# Refining a nanobody against PqqD

The target is PqqD from Pseudomonadota, a small peptide chaperone involved in pyrroloquinoline quinone biosynthesis. Its binding site spans helices, strands and connecting loops, mixing hydrophobic patches with charged side chains.

Target sequence: MSVVTDFHPALSPMFRLQFEPAQEAWVLLYPEGMVRLSDTAAVVLRRCDGSASVGQIIEALQREFPGAELEDDVRGFIADARQHGWVA

Starting nanobody: QVQLQESGGGLVQAGGSLRLSCAASGNISGIVYTGWYRQAPGKEREFVASISYDGLTFYADSVKGRFTISRDNAKNTVYLQMNSLKPEDTAVYYCAVRILGGDLSRRNYAYWGQGTQVTVSS

In silico complex, binder last:
């Protein structure tokens, strides 16, 4: 049984999520700069607090947004975020 | 496809109040934000206030303390309570929603209402 199935992503303490009214968007802040997030990326990252597995995040988003086909996109995004060090 | 119906605009004297309503219908399950924007003649459209799907609210600095956004989920309606109105609040006010897309990278869908005129006389 691999540890990957129990991954509970949490935003790295190197980063902060912040809403920027002038950009009407969430941004990911870090010491050297910032990244503007899409609405969907922000929805996913705001749930990355270490308390839920990737599967649980997907289930929660499917309840909030019925009919949205999110699973592959969310898994791909979280894998990319992990590779870039945004989440651990 | 989302349809938005604004109402509640009108003529009011400075210091007065109005409440705008934005009723949403159609495929509304993907709404991430509902927001109010305004455009005065000769100016660019500007952000006023928004409410997120999970209840967070955001305001432009020019309206903080005077305007309140709220949502009635049973009626699929978002409200903008506008108090202490000033002549500079005169504008067409638009409701807009942003919709969660299937593509996480770049696609945000936005739908706009037709607008409602607010005129604040001195």
């Amino acid at each position: 049984m691999s540890v990957v199935t129990d991954f509970h992503p949490a935003l790295s303490p190197m980063f902060r999520l912040q809403f920027e009214p002038a950009q009407e968007a969430w941004v990911l802040l870090y010491p050297e700069g910032m990244v503007r997030l899409s609405d969907t990326a922000a929805v996913v990252l705001r749930r990355c607090d270490g308390s839920a597995s990737v599967g649980q995040i997907i289930e929660a988003l499917q309840r909030e947004f019925p009919g949205a086909e999110l699973e592959d996109d969310v898994r791909g995004f979280i894998a990319d975020a992990r590779q870039h060090g945004w989440v651990a | 496809q989302v349809q938005l119906q604004e109402s509640g605009g009108g003529l009011v004297q400075a210091g007065g109040s109005l409440r705008l309503s934005c009723a949403a219908s159609g495929n509304i399950s993907g709404i991430v934000y509902t927001g109010w924007y305004r455009q005065a003649p000769g100016k660019e459209r500007e952000f006023v206030a928004s409410i997120s799907y999970d209840g967070l609210t955001f305001y432009a600095d020019s309206v903080k303390g005077r305007f309140t956004i709220s949502r009635d989920n049973a009626k699929n309606t978002v409200y903008l309570q506008m108090n202490s109105l000033k002549p500079e609040d005169t504008a067409v006010y638009y409701c807009a929603v942003r919709i969660l897309g299937g593509d996480l990278s770049r696609r945000n869908y936005a739908y706009w209402g037709q607008g409602t005129q607010v005129t604040v006389s001195s």

Residues are numbered sequentially along each chain, not by an antibody scheme. All structures and binding changes here come from a model's prediction of the interface, not from measurement.

The nanobody initially meets the target's helices around Asp39, Thr40 and Phe77, a loop carrying Phe65, and strands carrying Phe19, Glu24 and Trp26. Every change is made in the nanobody, and each design is built from and compared with the best design so far.

## Design 1: V32G+L100F+L104S

The predicted verdict on V32G+L100F+L104S is a large loss. Originally, Val32 in CDR1 rests on the target's Phe65, while in CDR3 Leu100 meets target Thr40, Phe65 and Leu70, and Leu104 meets target Thr40 and Phe77. Glycine and serine remove hydrophobic surface, and phenylalanine adds bulk. The model cannot place this variant reliably, so the causes remain entangled.

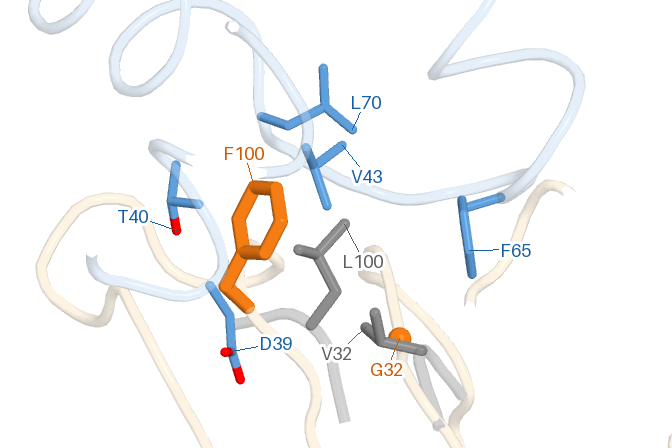
L100F and V32G near target Asp39, Thr40, Val43, Phe65 and Leu70, with old side chains gray, new ones orange and target residues blue. These views use one predicted model apiece and draw its polar contacts as dashes; the discussion ignores those that don't recur across predictions.

## Design 2: L56A+L104F

If we introduce L56A+L104F, we see looser predicted binding. Alanine shortens Leu56, the CDR2 residue lying against the target's Trp26, and phenylalanine puts a rigid ring where Leu104 meets the target's helices. Lost packing or crowding could be responsible, but no dependable pose emerges.

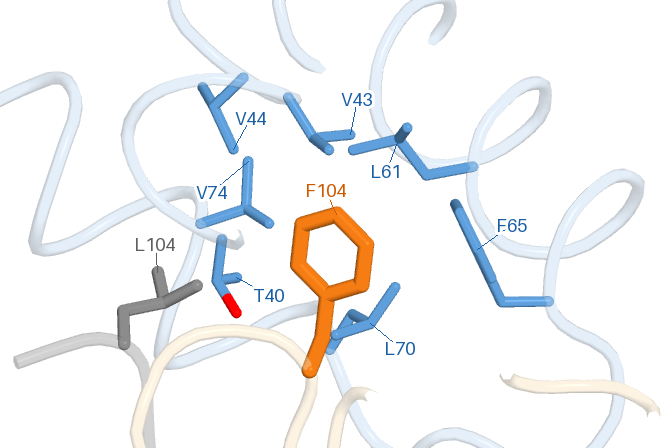
L104F overlaid on the earlier design's pose, near target Thr40, Val43, Val44, Phe65, Leu70 and Val74.

## Design 3: L56Q+L100V

The effect of L56Q+L100V on predicted binding is strongly negative. Glutamine brings a polar amide to the position facing target Trp26, and valine has less reach than Leu100 toward target Phe65 and Leu70. Either could weaken hydrophobic packing, though the binding geometry is uncertain.

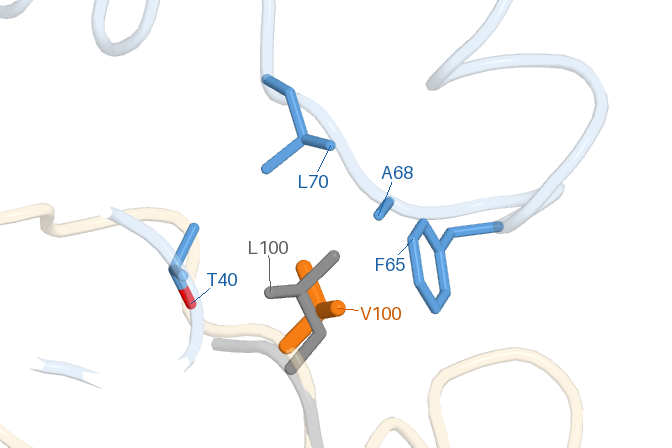
L100V near target Thr40, Phe65, Ala68 and Leu70.

## Design 4: R98A

For R98A, the predicted outcome is a large loss of affinity. Arg98 in CDR3 forms salt bridges with the target's Glu24 and Asp39 and hydrogen-bonds to the Glu24 backbone. Alanine can do none of this, and the model finds no convincing complex. This single change suggests that a long, positive side chain matters between these acids.

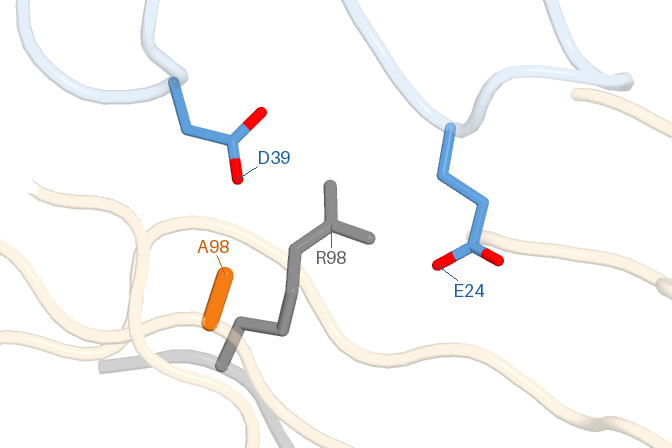
R98A beside target Glu24 and Asp39.

## Design 5: S52T

The predicted verdict on S52T is a gain. Neither serine nor threonine at this CDR2 position touches the target consistently. Elsewhere, the nanobody's Tyr33 gives up its contacts with target Trp26 and Asp39 to pack against and hydrogen-bond with Glu24. Threonine's extra methyl group may help indirectly by adjusting its neighbors. S52T is carried forward.

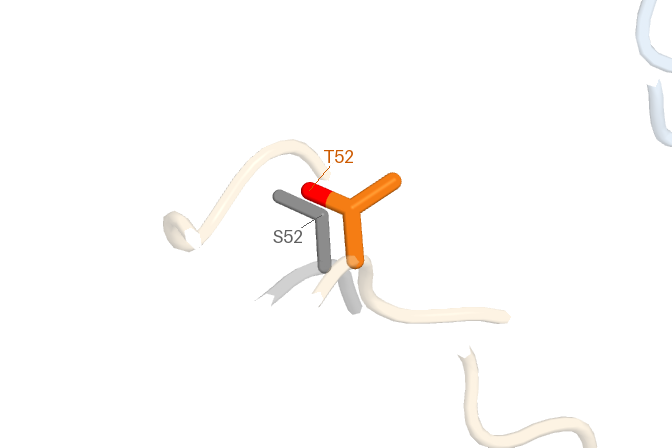
S52T, with no target residue close enough to be drawn.

## Design 6: V32I

If we introduce V32I, the model expects looser binding. Isoleucine touches target Asp39 and Phe65 just as valine does, but the neighboring nanobody Tyr33 no longer packs against target Glu24. The extra carbon finds no new partner and may nudge CDR1 out of place.

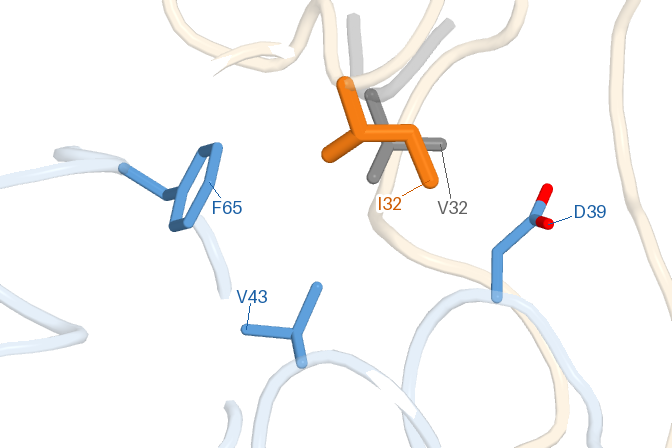
V32I near target Asp39, Val43 and Phe65.

## Design 7: F58D+R98W+G102R

The effect of F58D+R98W+G102R on predicted binding is strongly negative. Phe58 in CDR2 covers the target's Phe19 and Pro21, a nonpolar surface ill suited to aspartate. Tryptophan removes Arg98's salt bridge to target Asp39, and arginine replaces a CDR3 glycine that only grazes target Asp73. Without a trustworthy pose, we cannot apportion the loss.

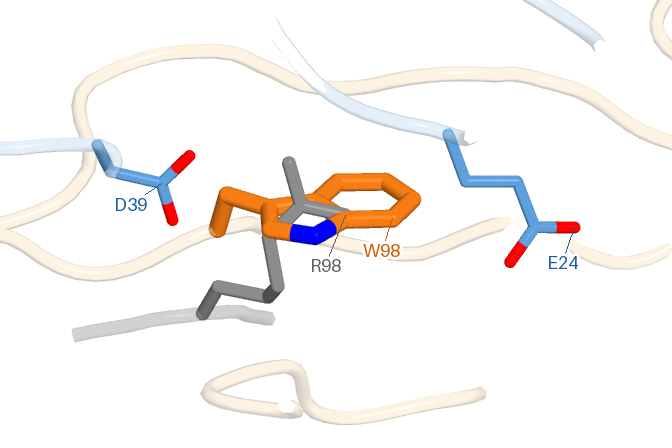
R98W beside target Glu24 and Asp39.

## Design 8: F58V+R98T

For F58V+R98T, the predicted outcome is a large loss of affinity. Valine offers target Phe19 and Pro21 less surface than Phe58 does, while threonine lacks Arg98's charge and reach. The complex is poorly defined, as it was when the arginine alone was removed.

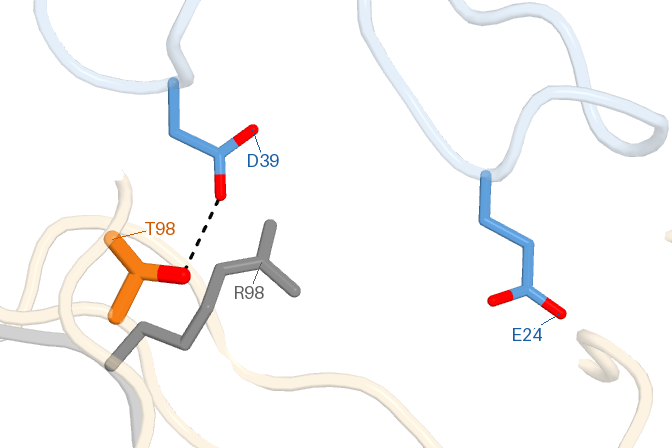
R98T beside target Glu24 and Asp39.

## Design 9: S29T+L56V+D103S

The predicted verdict on S29T+L56V+D103S is a large loss. In CDR1, Thr29 keeps serine's hydrogen bond to the backbone of target Pro66 but loses the packing there. Val56 leaves target Trp26 and merely brushes Arg46, while CDR3 position 103 stays peripheral.

The nanobody's Phe58 picks up target Trp26 and its Arg98 gains a salt bridge to target Glu24, but its Tyr33 and Phe47 both lose that glutamate. The rearrangement apparently costs more than it returns.

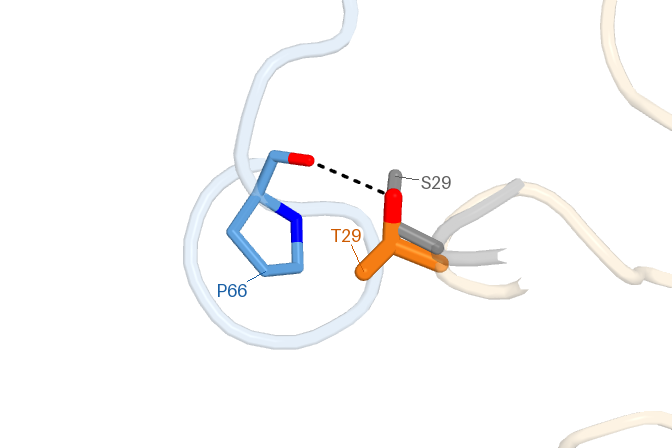
S29T beside target Pro66.

## Design 10: L56G+R98N

If we introduce L56G+R98N, we see much looser predicted binding. Glycine removes the side chain that meets target Trp26, and neutral asparagine cannot reproduce Arg98's salt bridge to target Asp39. No reliable arrangement emerges to separate their effects.

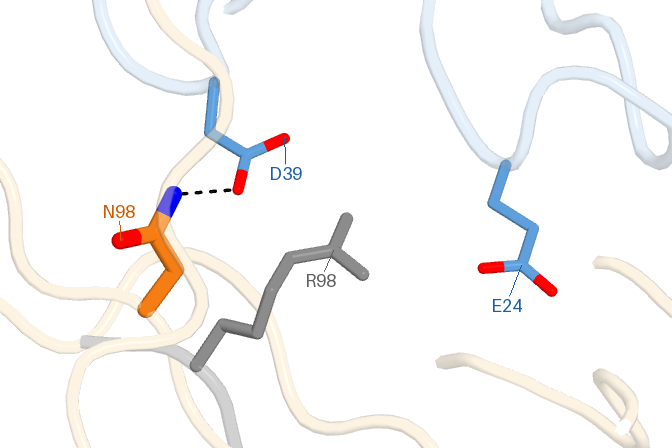
R98N beside target Glu24 and Asp39.

## Design 11: Y33R+S105G

The effect of Y33R+S105G on predicted binding is positive. Tyr33 packs against the target's Phe19 and Glu24 and hydrogen-bonds to the latter. Arg33 keeps the Phe19 contact and forms salt bridges with both Glu24 and Asp39. In CDR3, position 105 only skims target Ser38 before and after.

The nanobody's Val32 gains target Val43, and its framework Phe47 gains target Phe19 and Pro21. In exchange, its Ser29 and Arg98 lose their hydrogen bonds to the target backbone, and Arg98 loses its salt bridge to target Asp39. Better charge matching is a plausible explanation, though neither change is tested alone. Both are kept.

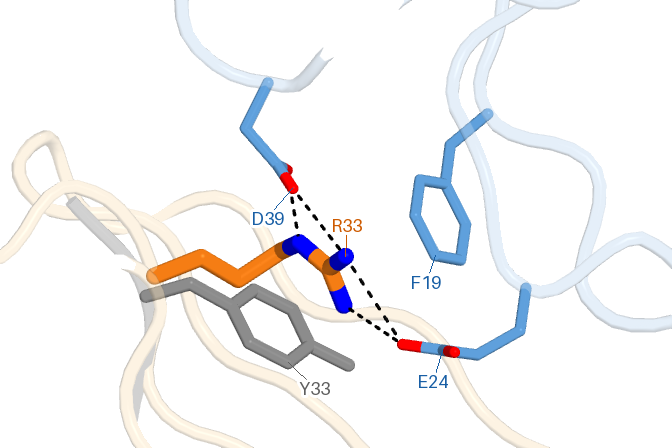
Y33R among target Phe19, Glu24 and Asp39.

## Design 12: Y53F+G101P+G105D

For Y53F+G101P+G105D, the predicted outcome is a large loss of affinity. Without its hydroxyl, CDR2 residue 53 keeps target Glu64 and Phe65 but loses Val43. Pro101 in CDR3 loses glycine's backbone hydrogen bond to target Thr40, perhaps because proline restricts the loop and has no amide hydrogen. Asp105 makes no lasting contact, and the nanobody's Val32 and Phe47 also shed some packing.

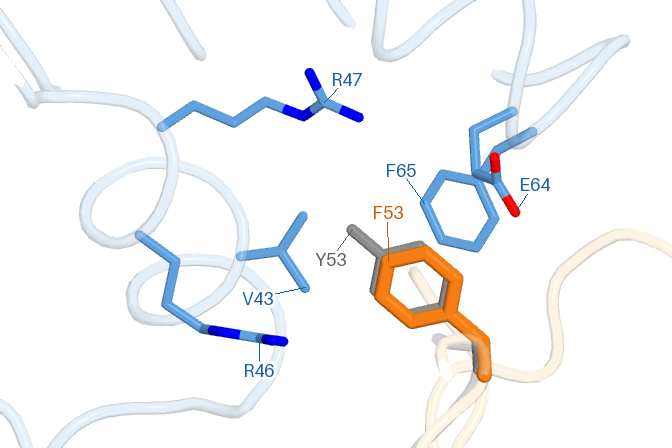
Y53F near target Val43, Arg46, Arg47, Glu64 and Phe65.

## Design 13: G30A+R33F+R98N

The predicted verdict on G30A+R33F+R98N is a large loss. Position 30 in CDR1 stays at the fringe of target Phe65. Phe33 packs against target Phe19 and Asp39, and Asn98 hydrogen-bonds to that aspartate, but both arginines' salt bridges disappear. Neutral contacts seem a poor substitute here. The nanobody's Val32, Leu56 and Leu104 lose packing too.

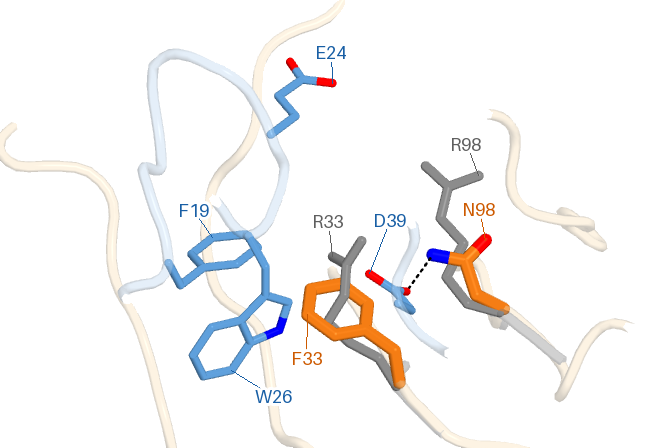
R33F and R98N near target Phe19, Glu24, Trp26 and Asp39.

## Design 14: V32Y+L104I

If we introduce V32Y+L104I, we see much looser predicted binding. Tyrosine puts a large ring where Val32 sits among target Asp39, Val43 and Phe65. Isoleucine shifts the branch point of Leu104, which lies against target Thr40, Asp73, Val74 and Phe77. The pose is uncertain, and crowding at position 32 is one possible cause.

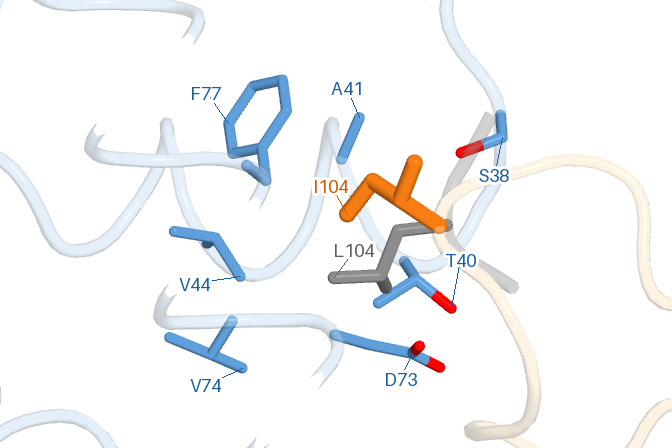
L104I near target Ser38, Thr40, Ala41, Asp73, Val74 and Phe77.

## Design 15: L104I

The effect of L104I on predicted binding is about neutral. Isoleucine retains leucine's packing partners and adds target Ala41, so this patch appears to accept either shape. That points to Tyr32 as the problem in design 14. The best design so far stays the same.

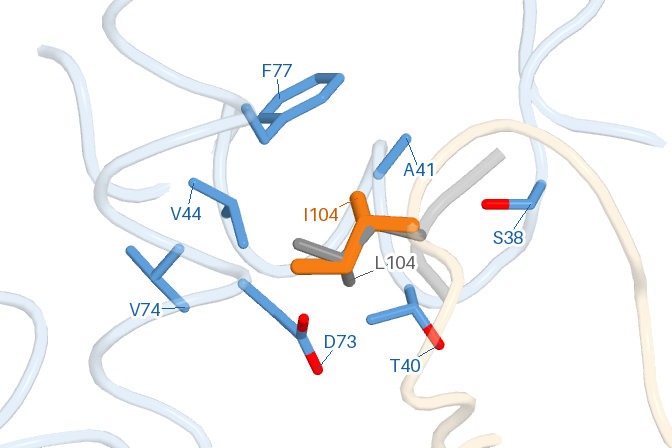
L104I beside target Thr40, Ala41, Val44, Asp73, Val74 and Phe77.

## Design 16: G101N+L104I+R106K

For G101N+L104I+R106K, the predicted outcome is a gain of affinity. Asn101 preserves the backbone hydrogen bond to target Thr40. Ile104 again adds target Ala41, and now its backbone hydrogen-bonds to target Ser38. Lys106 brushes that serine, whereas arginine made no consistent contact.

The nanobody's Asn108 gains packing against target Asp39 and a hydrogen bond to the Thr40 backbone, although its Arg107 comes near the like-charged target Arg36. Since L104I alone was neutral, the benefit probably needs one or both companions, perhaps to reseat CDR3. All three changes are kept.

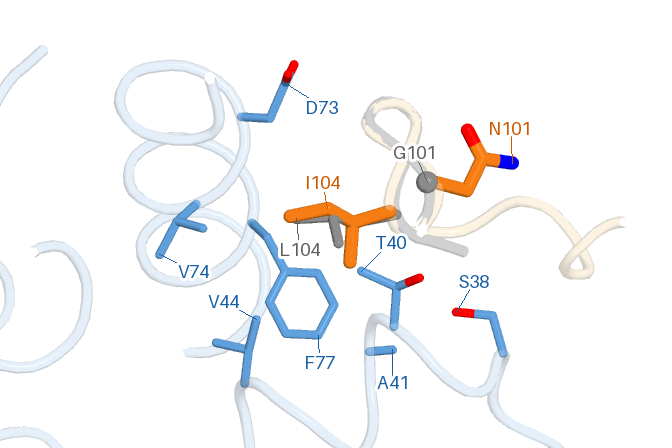
L104I and G101N near target Ser38, Thr40, Ala41, Asp73, Val74 and Phe77.

## Design 17: V32Y

The predicted verdict on V32Y is a large loss. Tyrosine keeps valine's partners and adds a hydrogen bond to target Trp26, while the nanobody's Leu100 gains target Asp39. However, the nanobody's Arg33 and Tyr37 lose their salt bridge and hydrogen bond to target Glu24, and its Tyr53 loses target Val43. The ring seems to make its new contact by displacing valuable neighbors.

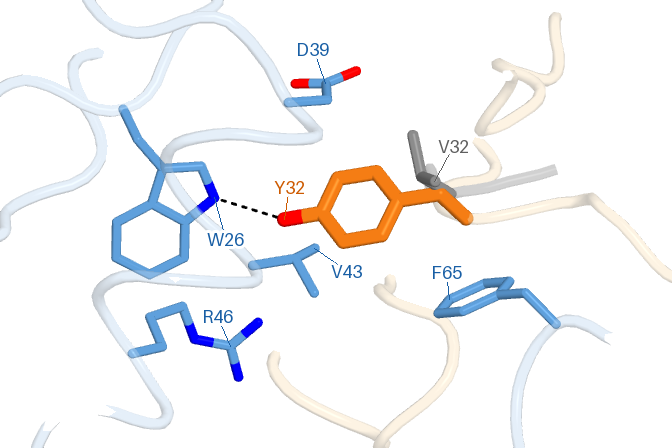
V32Y among target Trp26, Asp39, Val43, Arg46 and Phe65.

## What this target wants

The best design is design 16, which carries Y33R+S52T+G101N+L104I+S105G+R106K. It has a confidently modelled interface and is predicted to bind far better than the starting nanobody.

Final nanobody: QVQLQESGGGLVQAGGSLRLSCAASGNISGIVRTGWYRQAPGKEREFVASITYDGLTFYADSVKGRFTISRDNAKNTVYLQMNSLKPEDTAVYYCAVRILNGDIGKRNYAYWGQGTQVTVSS

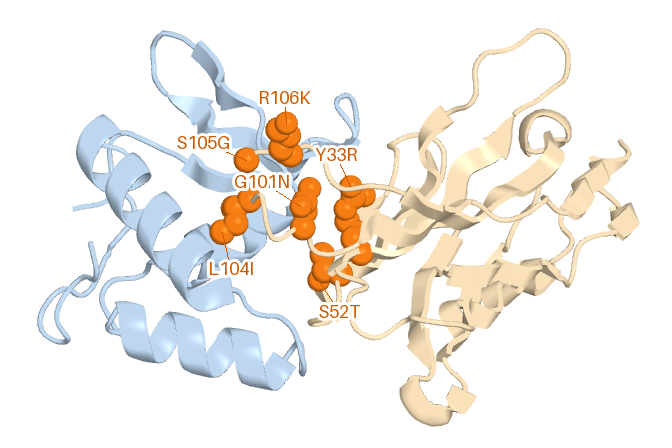
The final complex, with the target pale blue, the nanobody pale orange and side chains that differ from the start as orange spheres.

The predictions favor positive charge facing the target's Glu24 and Asp39, supplied by nanobody Arg33 and Arg98, with the framework's Tyr37 also bonding to the glutamate. The nanobody's Asp54 pairs with target Arg46, though it was never varied.

They also favor hydrophobic side chains of matched size: valine at nanobody position 32 against target Val43 and Phe65, leucine at 100 against target Phe65 and Leu70, and leucine or isoleucine at 104 against target Val74 and Phe77. The nanobody's Phe47, Leu56 and Phe58 cover the target's Phe19 and Trp26 region, and its Tyr53 meets target Val43 and Phe65. Threonine is preferred at 52, and CDR3 is anchored by hydrogen bonds to the target's Ser38 through Thr40.

The clearest things to avoid are removing Arg98 and enlarging Val32. Shrinking Leu56 or Phe58, replacing Leu100 and placing proline at 101 also look unfavorable, although those changes were only tried in combination.